# Fitting an antibody to a response regulator receiver domain

How can an antibody cover a patch of nonpolar side chains without stranding the charged groups around it? Burying leucine or methionine is generally favorable, but arginine, lysine and aspartate need polar partners to replace the water they lose. A largely helical site on a response regulator receiver domain-containing protein from Cyclonatronum poses this problem.

Target: MEKKEVEFLLVDDDRIVLMLHEASLIRNKVTSEPKSFLNGPEALAYIREQYPKGKHFVILLDIYMPEMDGWEFIETLRDEDMIERSHIIIVTSSVDIPDRLKVEEYPEVIHMVIKALKKQDVEEIRKHPKLAPLLH

Starting antibody Fv: VH: EVKLVESGGGLVKPGGSLKLSCAASGFTDTIALDSWVRQTPEKRLEWVATINYDEEFKYSLDSVKGRFTFFRDNARNTLYLQMSSLRSEDTAMYFCSRSESNVGLQYWGQGTLVTVSS VL: DVLMTQTPLSLPVGLGDQASISCRSSQSLLHSNGVTYLEWYLQKPGQSPKLLIYKVSNRYSGVPDRFSGSGSGTDFTLKISRVEAEDLGVYYCFQSTKMPYTFGGGTKLEIK

Backbone model:
């Protein structure tokens, strides 16, 4: 069985959220090196550089960000043909849960979690059918 | 309006133990970070530990690891610092502080004094 | 660990004068995310520290505009354009770019 190279990317305009999610992923041994971005454009620049190398990305993506929201981020990945190896997990607040019909427009979204990640959320990510083969 | 109140300080001999409390009032934000910061008699400030609501983010100075345990009781909205094997260099005013949003240590308690002396 | 060095250790000033306090770090405080997490705190006698400036140059809510922060990399400055009596106390710089988080040694602002 071959092991694919996977990177966890965290995209959120709130530093505390990024710190909490990094710590949760590391503590629960899902990844040792998550990479965090305070905005969509910087995350996209990183993906453009790394995507041609054949990596898979698990992207924990905040939707409600200034400048470029998470929907625009996903659409940019589609437009630039970087979507096949990009696995989207929406990260949302308990008060701003996206409309279900809106989420269904984006089949690239494989999961949704409420901030901040708890141990149970990380276990659900690890066991997700689309991610489990990549992580082991 | 977050208000933080520390308690549990006192005079203790080297090798002793104390448990500090930081009671918070106001709303509980699960995204917030709570920290212990201490100030020595020489007025030096030292970050000691930081913890979030769910304890998934939980970090401290190496010099206190194994001697200090920190944790939360969210039902009481209270942060704890359990100190053991106390040394004279642990003598300090102990503050708790809270960071919310993308800003530094925004809220501070008044501090509780720990004196470690023979 | 990131060592934070403040100068001067004591700064006597007259009321209405400008004051300038330097903070230098042993390593760059530029985080990989492009932000510099350098903060300034004021501690008045008998009080807890209070946040003045975050991310190098942003004034916290309620902080007068006579306070300004600047710098990058390893060299940072807090300026007070017109010192008032309520500005007296000890100023600390603080970095939260790299763990363990560290404070500077303090600068005491006092009347000459």
């Amino acid at each position: 069985m071959e092991k694919k190279e996977v990177e966890f990317l965290l995209v959120d305009d709130d530093r505390i959220v990024l710190m909490l999610h990094e710590a949760s992923l590391i503590r629960n041994k899902v990844t040792s090196e998550p990479k965090s971005f305070l905005n969509g454009p910087e995350a996209l620049a990183y993906i453009r550089e790394q995507y041609p190398k054949g990596k898979h990305f698990v992207i924990l993506l905040d939707i409600y960000m200034p400048e470029m929201d998470g929907w625009e981020f996903i659409e940019t990945l589609r437009d630039e043909d970087m979507i096949e190896r990009s696995h989207i997990i929406i990260v949302t607040s308990s008060v701003d849960i996206p409309d279900r019909l809106k989420v269904e427009e984006y089949p690239e979204v494989i999961h949704m979690v409420i901030k901040a990640l708890k141990k149970q959320d990380v276990e659900e990510i690890r066991k997700h059918p689309k991610l489990a083969p990549l992580l082991h | 309006e977050v208000k933080l109140v520390e308690s549990g300080g006192g005079l203790v001999k080297p090798g002793g133990s104390l448990k500090l409390s930081c009671a918070a009032s106001g709303f509980t934000d699960t995204i917030a970070l709570d920290s212990w910061v201490r100030q020595t008699p020489e007025k030096r400030l030292e970050w000691v530990a930081t913890i979030n609501y769910d304890e998934e983010f939980k970090y401290s100075l190496d010099s206190v690891k194994g001697r200090f345990t920190f944790f939360r009781d969210n039902a009481r909205n209270t942060l704890y610092l359990q100190m053991s094997s106390l040394r004279s260099e642990d003598t300090a005013m102990y503050f708790c502080s809270r960071s919310e949003s993308n800003v530094g240590l925004q809220y501070w308690g008044q501090g509780t004094l720990v004196t470690v002396s023979s | 660990d990131v060592l934070m060095t403040q100068t001067p250790l004591s700064l006597p000033v007259g009321l209405g004068d400008q004051a300038s306090i330097s903070c230098r770090s042993s390593q760059s405080l530029l985080h990989s995310n492009g932000v510099t997490y350098l903060e300034w705190y004021l501690q008045k006698p008998g009080q807890s520290p209070k946040l003045l400036i975050y991310k190098v140059s942003n004034r916290y809510s309620g902080v007068p505009d006579r306070f300004s922060g600047s710098g990058s990399g390893t060299d940072f400055t807090l300026k007070i354009s017109r010192v008032e009596a309520e500005d007296l106390g000890v100023y600390y710089c603080f970095q939260s770019t790299k763990m363990p988080y560290t404070f500077g040694g303090g600068t005491k602002l006092e009347i000459k």

All structures and binding outcomes here are computational predictions, not experimental measurements. Antibody residues carry HC (heavy chain) or LC (light chain), and residues without a prefix belong to the target. Numbering is sequential along each chain. Each mutant is built on, and compared with, the working design, meaning the best so far.

## HC Y59F + LC Y37N

What happens when one tyrosine loses its hydroxyl and another becomes a small amide?

Result: The mutant is far inferior by the score and is discarded. Beforehand, HC Y59 only grazes A23, while LC Y37 lies against R15. The mutant yields no reliable pose. Losing a ring beside the arginine is a plausible cause, although the two changes are not separated.

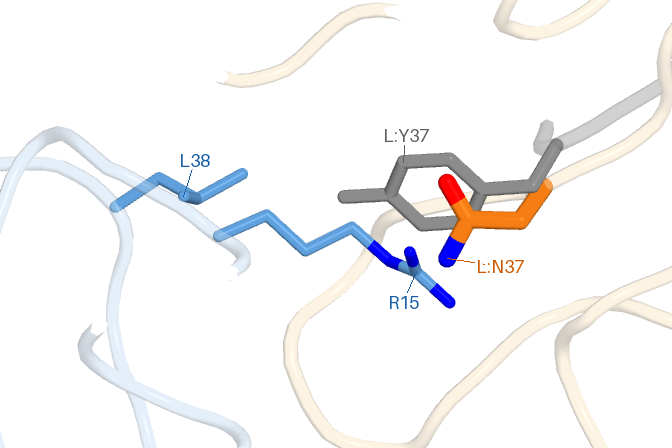
LC Y37N near target R15 and L38, with the old side chain gray, the new one orange and target residues blue. In every panel, a dashed line is a polar contact in that particular model; only those that persist from model to model count as bonds in the text.

## HC D54I + HC Y59F

How does isoleucine in place of an aspartate fare alongside the same hydroxyl removal?

Result: The pair is predicted to weaken binding and is dropped. HC D54 forms a salt bridge with K118, whereas isoleucine can only rest against it. HC F59 makes no steady contact, HC I31 shifts from I16 to L20, and HC N102 gains contact with R15. The lost charge pair may matter in this pose, but HC Y59F could also contribute.

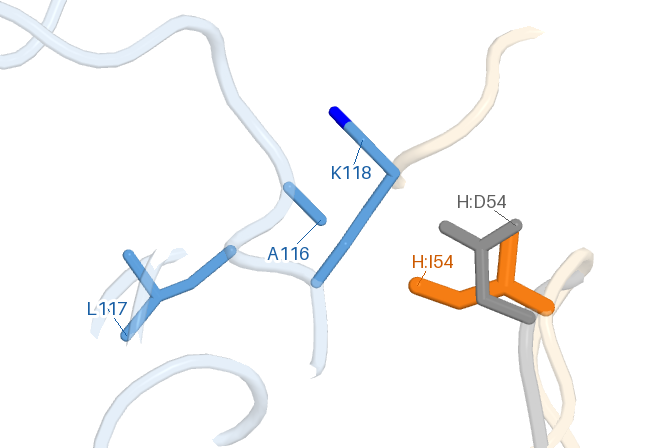
HC D54I beside target A116, L117 and K118.

## HC I31Q + HC E55D

What follows from making an isoleucine polar and shortening an acid?

Result: These changes are expected to hurt badly, and neither is kept. HC I31 sits among I16, V17, K115 and A116, while HC E55 merely brushes R27. The model cannot place the mutant with confidence. An amide probably suits those mostly nonpolar surroundings poorly, though its effect is not isolated.

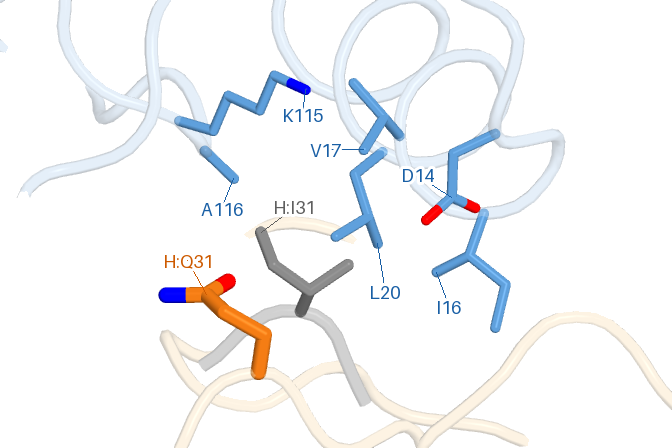
HC I31Q, laid onto the earlier design's pose, near target I16, V17, K115 and A116.

## HC I31G + HC D54Y

What if one side chain is removed and an acid becomes aromatic?

Result: The combination is predicted to be strongly deleterious, so the starting design stays. Again no dependable pose emerges. Glycine has no side chain to replace the packing of HC I31, and tyrosine lacks the charge that pairs HC D54 with K118. Either loss could be responsible.

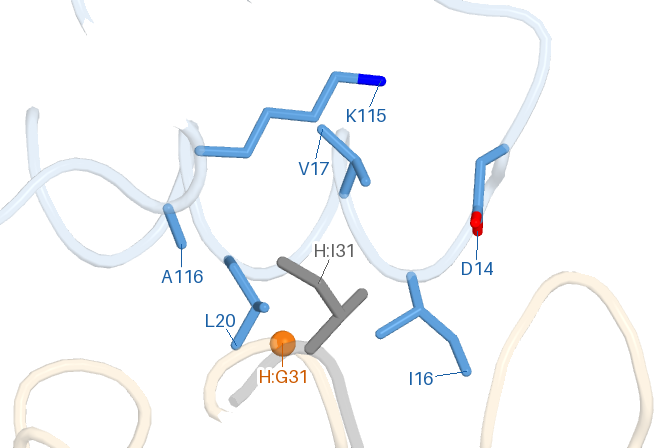
HC I31G among target I16, V17, L20, K115 and A116.

## HC E56D

Does one methylene matter in an acidic side chain of CDR-H2?

Result: The change is predicted to strengthen binding, and this mutant becomes the working design. HC E56 hydrogen-bonds to S24 and N28. Aspartate instead settles against R27, forming a salt bridge and a backbone hydrogen bond, while HC D54 loses its packing against K118. The shorter reach appears to place the negative charge where the arginine can use it.

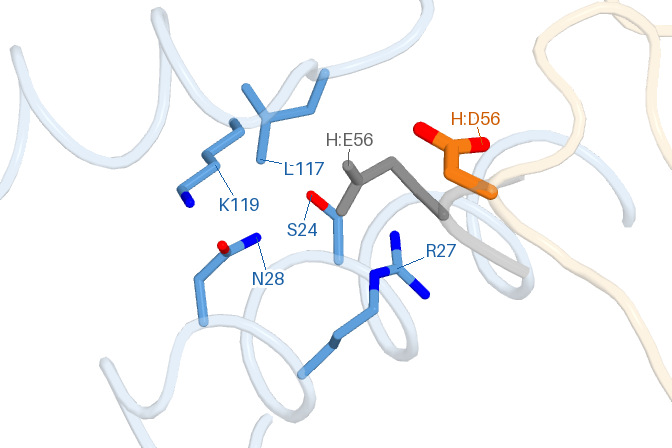
HC E56D near target S24, R27 and N28.

## HC N52S + LC N33L

How do two asparagine replacements fare, one smaller and one nonpolar?

Result: The mutant is superior by the score, and both changes carry forward. LC N33 contacts only L38, but leucine spreads across L18, S36, F37 and L38. HC S52 retains just a light touch on L20, which asparagine presses against.

Elsewhere, HC D56 gains packing with A23 and S24 but loses its backbone bond to R27. HC F57 leaves L20, and the salt bridge from HC D54 to K118 disappears. Wider nonpolar coverage by the leucine is a likely benefit, though the serine may share the credit.

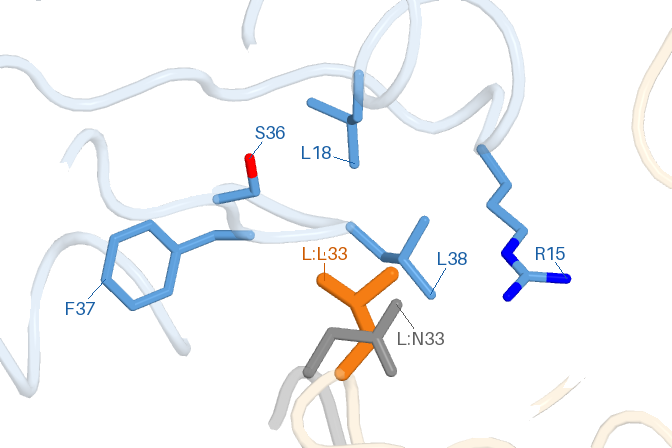
LC N33L beside target L18, S36, F37 and L38.

## HC D56N + HC F57M + HC E100Q + LC Y37F

What comes of neutralizing two acids while altering two aromatic residues?

Result: Together they are predicted to weaken binding sharply and are set aside. HC N56 still touches and hydrogen-bonds to R27, but lacks the salt bridge and the contacts with A23 and S24. HC M57 adds L20 to its neighbors M19 and A23, HC Q100 skims I16 as before, and LC F37 stays against R15. HC N102 gains contacts with D14 and R15. The missing charge at HC 56 is a reasonable suspect, but four simultaneous changes leave the cause open.

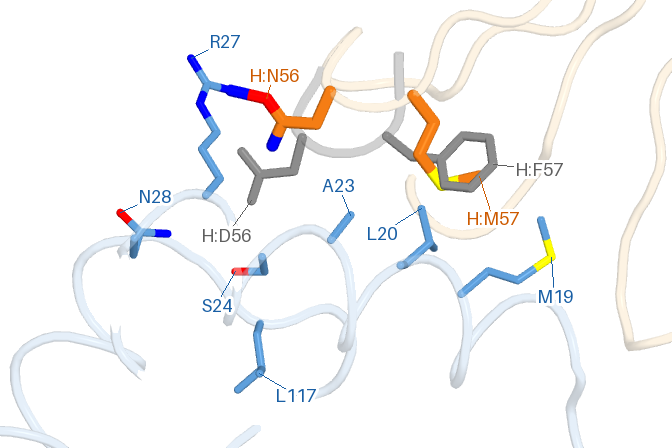
HC D56N and HC F57M near target M19, L20, A23, S24 and R27.

## HC T30F + LC L33R

What happens with a new ring in CDR-H1 and a positive charge in CDR-L1?

Result: By the score this mutant is much inferior, and it is not retained. Its placement on the target is uncertain. Arginine would bring a charge to the largely nonpolar patch under LC L33, close to the like charge of R15. Phenylalanine might also crowd the spot where HC T30 grazes L20.

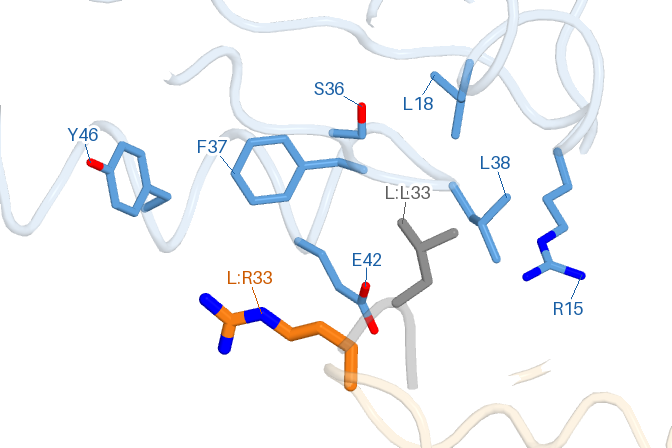
LC L33R, laid onto the earlier design's pose, near target R15, L18, F37 and L38.

## HC L33H + HC D56T

How does the interface respond to histidine for a leucine and threonine for an aspartate?

Result: A strongly deleterious effect is predicted, leaving the working design unchanged. HC L33 rests on I16 and M19, and HC D56 bonds with S24 and R27. The mutant has no trustworthy pose. Histidine adds polarity at a greasy contact and threonine cannot form a salt bridge, so either may be at fault.

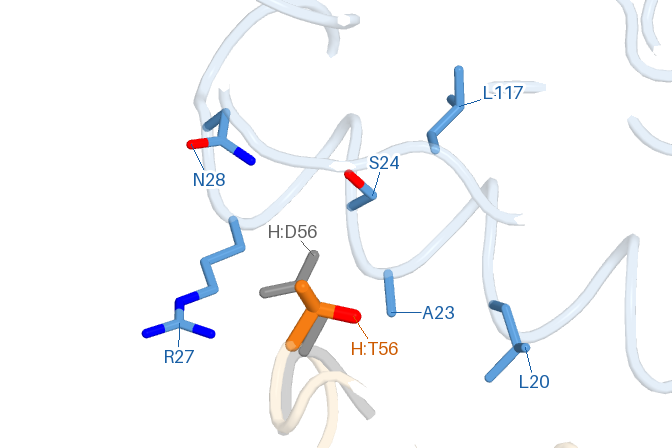
HC D56T, laid onto the earlier design's pose, near target A23, S24 and R27.

## HC F57W + LC H31Y

What do larger rings do at these two positions?

Result: They are expected to hurt considerably and are not adopted. HC W57 reaches only M19 and A23, as phenylalanine does. LC Y31 lies against R15 and L38, where histidine barely reaches R15. LC L33 gains a backbone hydrogen bond to E42 but loses L18 and S36, and HC D56 loses its packing with S24. The added bulk may be displacing existing contacts.

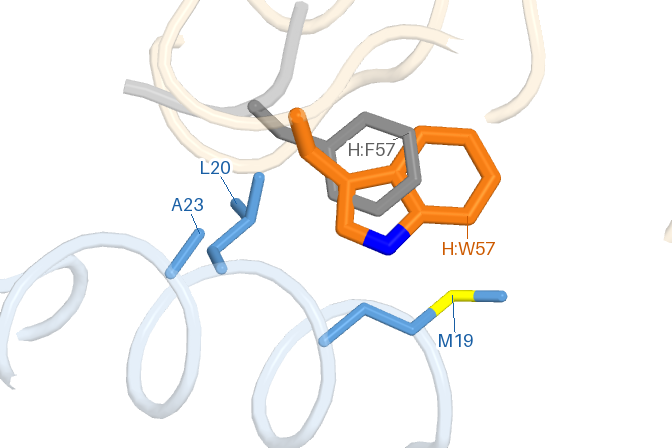
HC F57W beside target M19, L20 and A23.

## HC I31V + HC S101T

What is the effect of removing one carbon here and adding one there?

Result: The pair is predicted to be neutral, so the working design stands. HC V31 keeps the contacts that isoleucine now makes with L20, K115 and A116. HC T101, like serine, only skims D14 and I16. Unlike glutamine or glycine, valine preserves a branched nonpolar side chain, which may explain the tolerance.

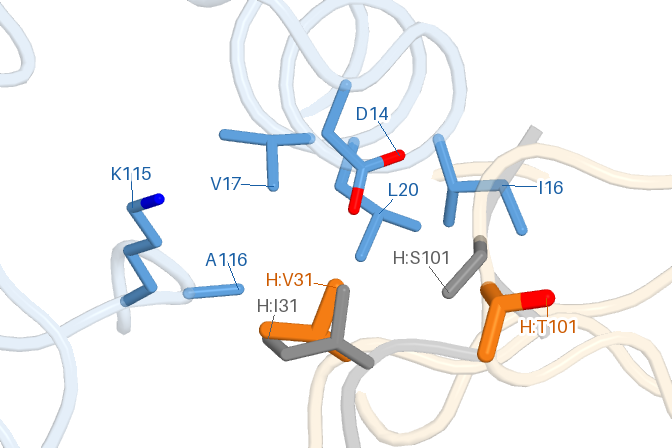
HC I31V and HC S101T near target D14, I16, L20, K115 and A116.

## HC D29S + HC N102Q

What follows from removing a charge in CDR-H1 and lengthening an amide in CDR-H3?

Result: The changes are predicted to be beneficial, and both join the working design. Neither residue at HC 29 holds a steady target contact. HC N102 brushes D13, D14 and R15, while glutamine brushes only D13. These contacts do not explain the gain.

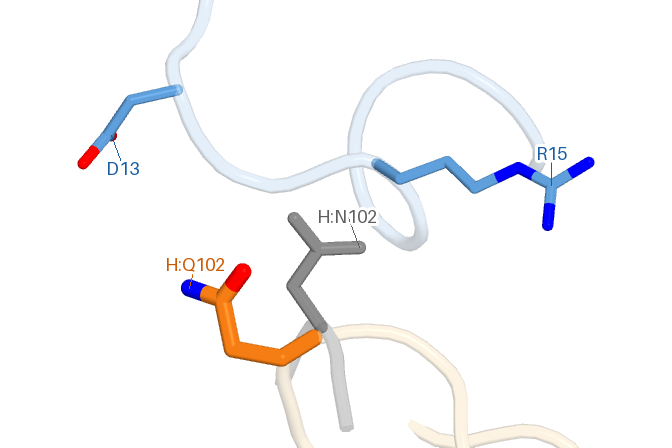
HC N102Q near target D13 and R15.

## HC T30N + HC D54S + LC S32E + LC Y101W

How do three polar replacements and a larger CDR-L3 ring fare together?

Result: This set is expected to help, and all four changes are kept. LC W101 packs against M19, which tyrosine scarcely reaches. HC N30 adds light touches on K115 and A116 to the one on L20, while HC I31 loses its packing with A116. HC D54, no longer paired with K118, grazes L117, and its serine replacement grazes S24. LC 32 has no steady contact either way. Covering the methionine with a broad ring may be the advantage, but no mutant tests that alone.

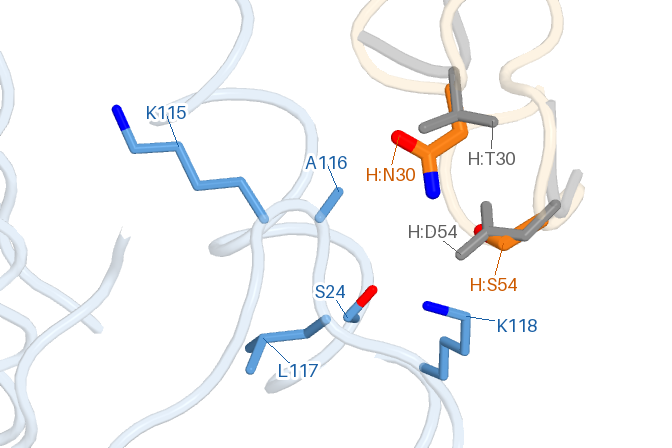
HC T30N and HC D54S near target S24, K115, A116 and L117.

## LC Y37S

What happens when a small hydroxyl side chain replaces this tyrosine?

Result: Serine is predicted to weaken binding greatly and is rejected. It trades packing against R15 for a hydrogen bond to it. HC L33 loses M19, and LC L33 loses L18 and F37, although HC I31 gains L20 and HC Q102 gains D14. Tyrosine seems to support both the arginine and the surrounding fit. This agrees with the asparagine mutant, while the phenylalanine mutant has too many other changes to show whether a ring alone suffices.

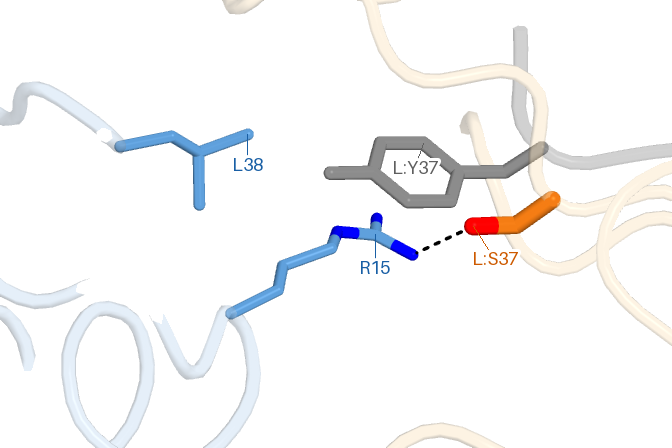
LC Y37S beside target R15 and L38.

## What this target wants from a binder

The best design carries HC D29S + T30N + N52S + D54S + E56D + N102Q and LC S32E + N33L + Y101W. It is far superior to the start by the score, and its interface is modelled with confidence.

Final sequence: VH: EVKLVESGGGLVKPGGSLKLSCAASGFTSNIALDSWVRQTPEKRLEWVATISYSEDFKYSLDSVKGRFTFFRDNARNTLYLQMSSLRSEDTAMYFCSRSESQVGLQYWGQGTLVTVSS VL: DVLMTQTPLSLPVGLGDQASISCRSSQSLLHELGVTYLEWYLQKPGQSPKLLIYKVSNRYSGVPDRFSGSGSGTDFTLKISRVEAEDLGVYYCFQSTKMPWTFGGGTKLEIK

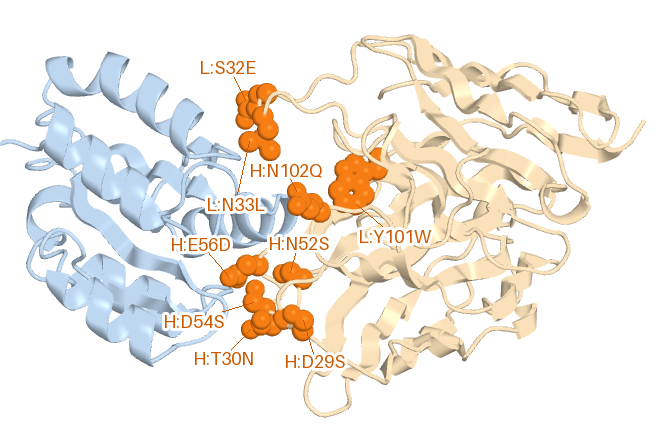
The final complex, with the target pale blue, the binder pale orange and side chains that differ from the start as orange spheres.

The predictions favor nonpolar coverage of the exposed helix: leucine at HC 33 against M19 and L20, phenylalanine at HC 57 against M19 and A23, and tryptophan at LC 101 against M19. They also favor leucine at LC 33 across L18, S36, F37 and L38, with LC V35 beside L38. HC 31, against K115, appears to suit isoleucine or valine.

The two arginines have the best-supported preferences, each resting on a single change. R15 is best served by tyrosine at LC 37, with LC S96 supplying hydrogen bonds. Near R27, aspartate is favored over glutamate at HC 56. In the final model it packs along A23, S24 and R27 and hydrogen-bonds to the latter two, though the earlier salt bridge is absent. HC E55 adds a backbone bond to R27.

The predictions argue against shrinking LC Y37. Less certainly, because these changes come in combinations, they disfavor glycine or glutamine at HC 31, histidine at HC 33, arginine at LC 33, uncharged residues at HC 56, and larger rings at HC 57 and LC 31.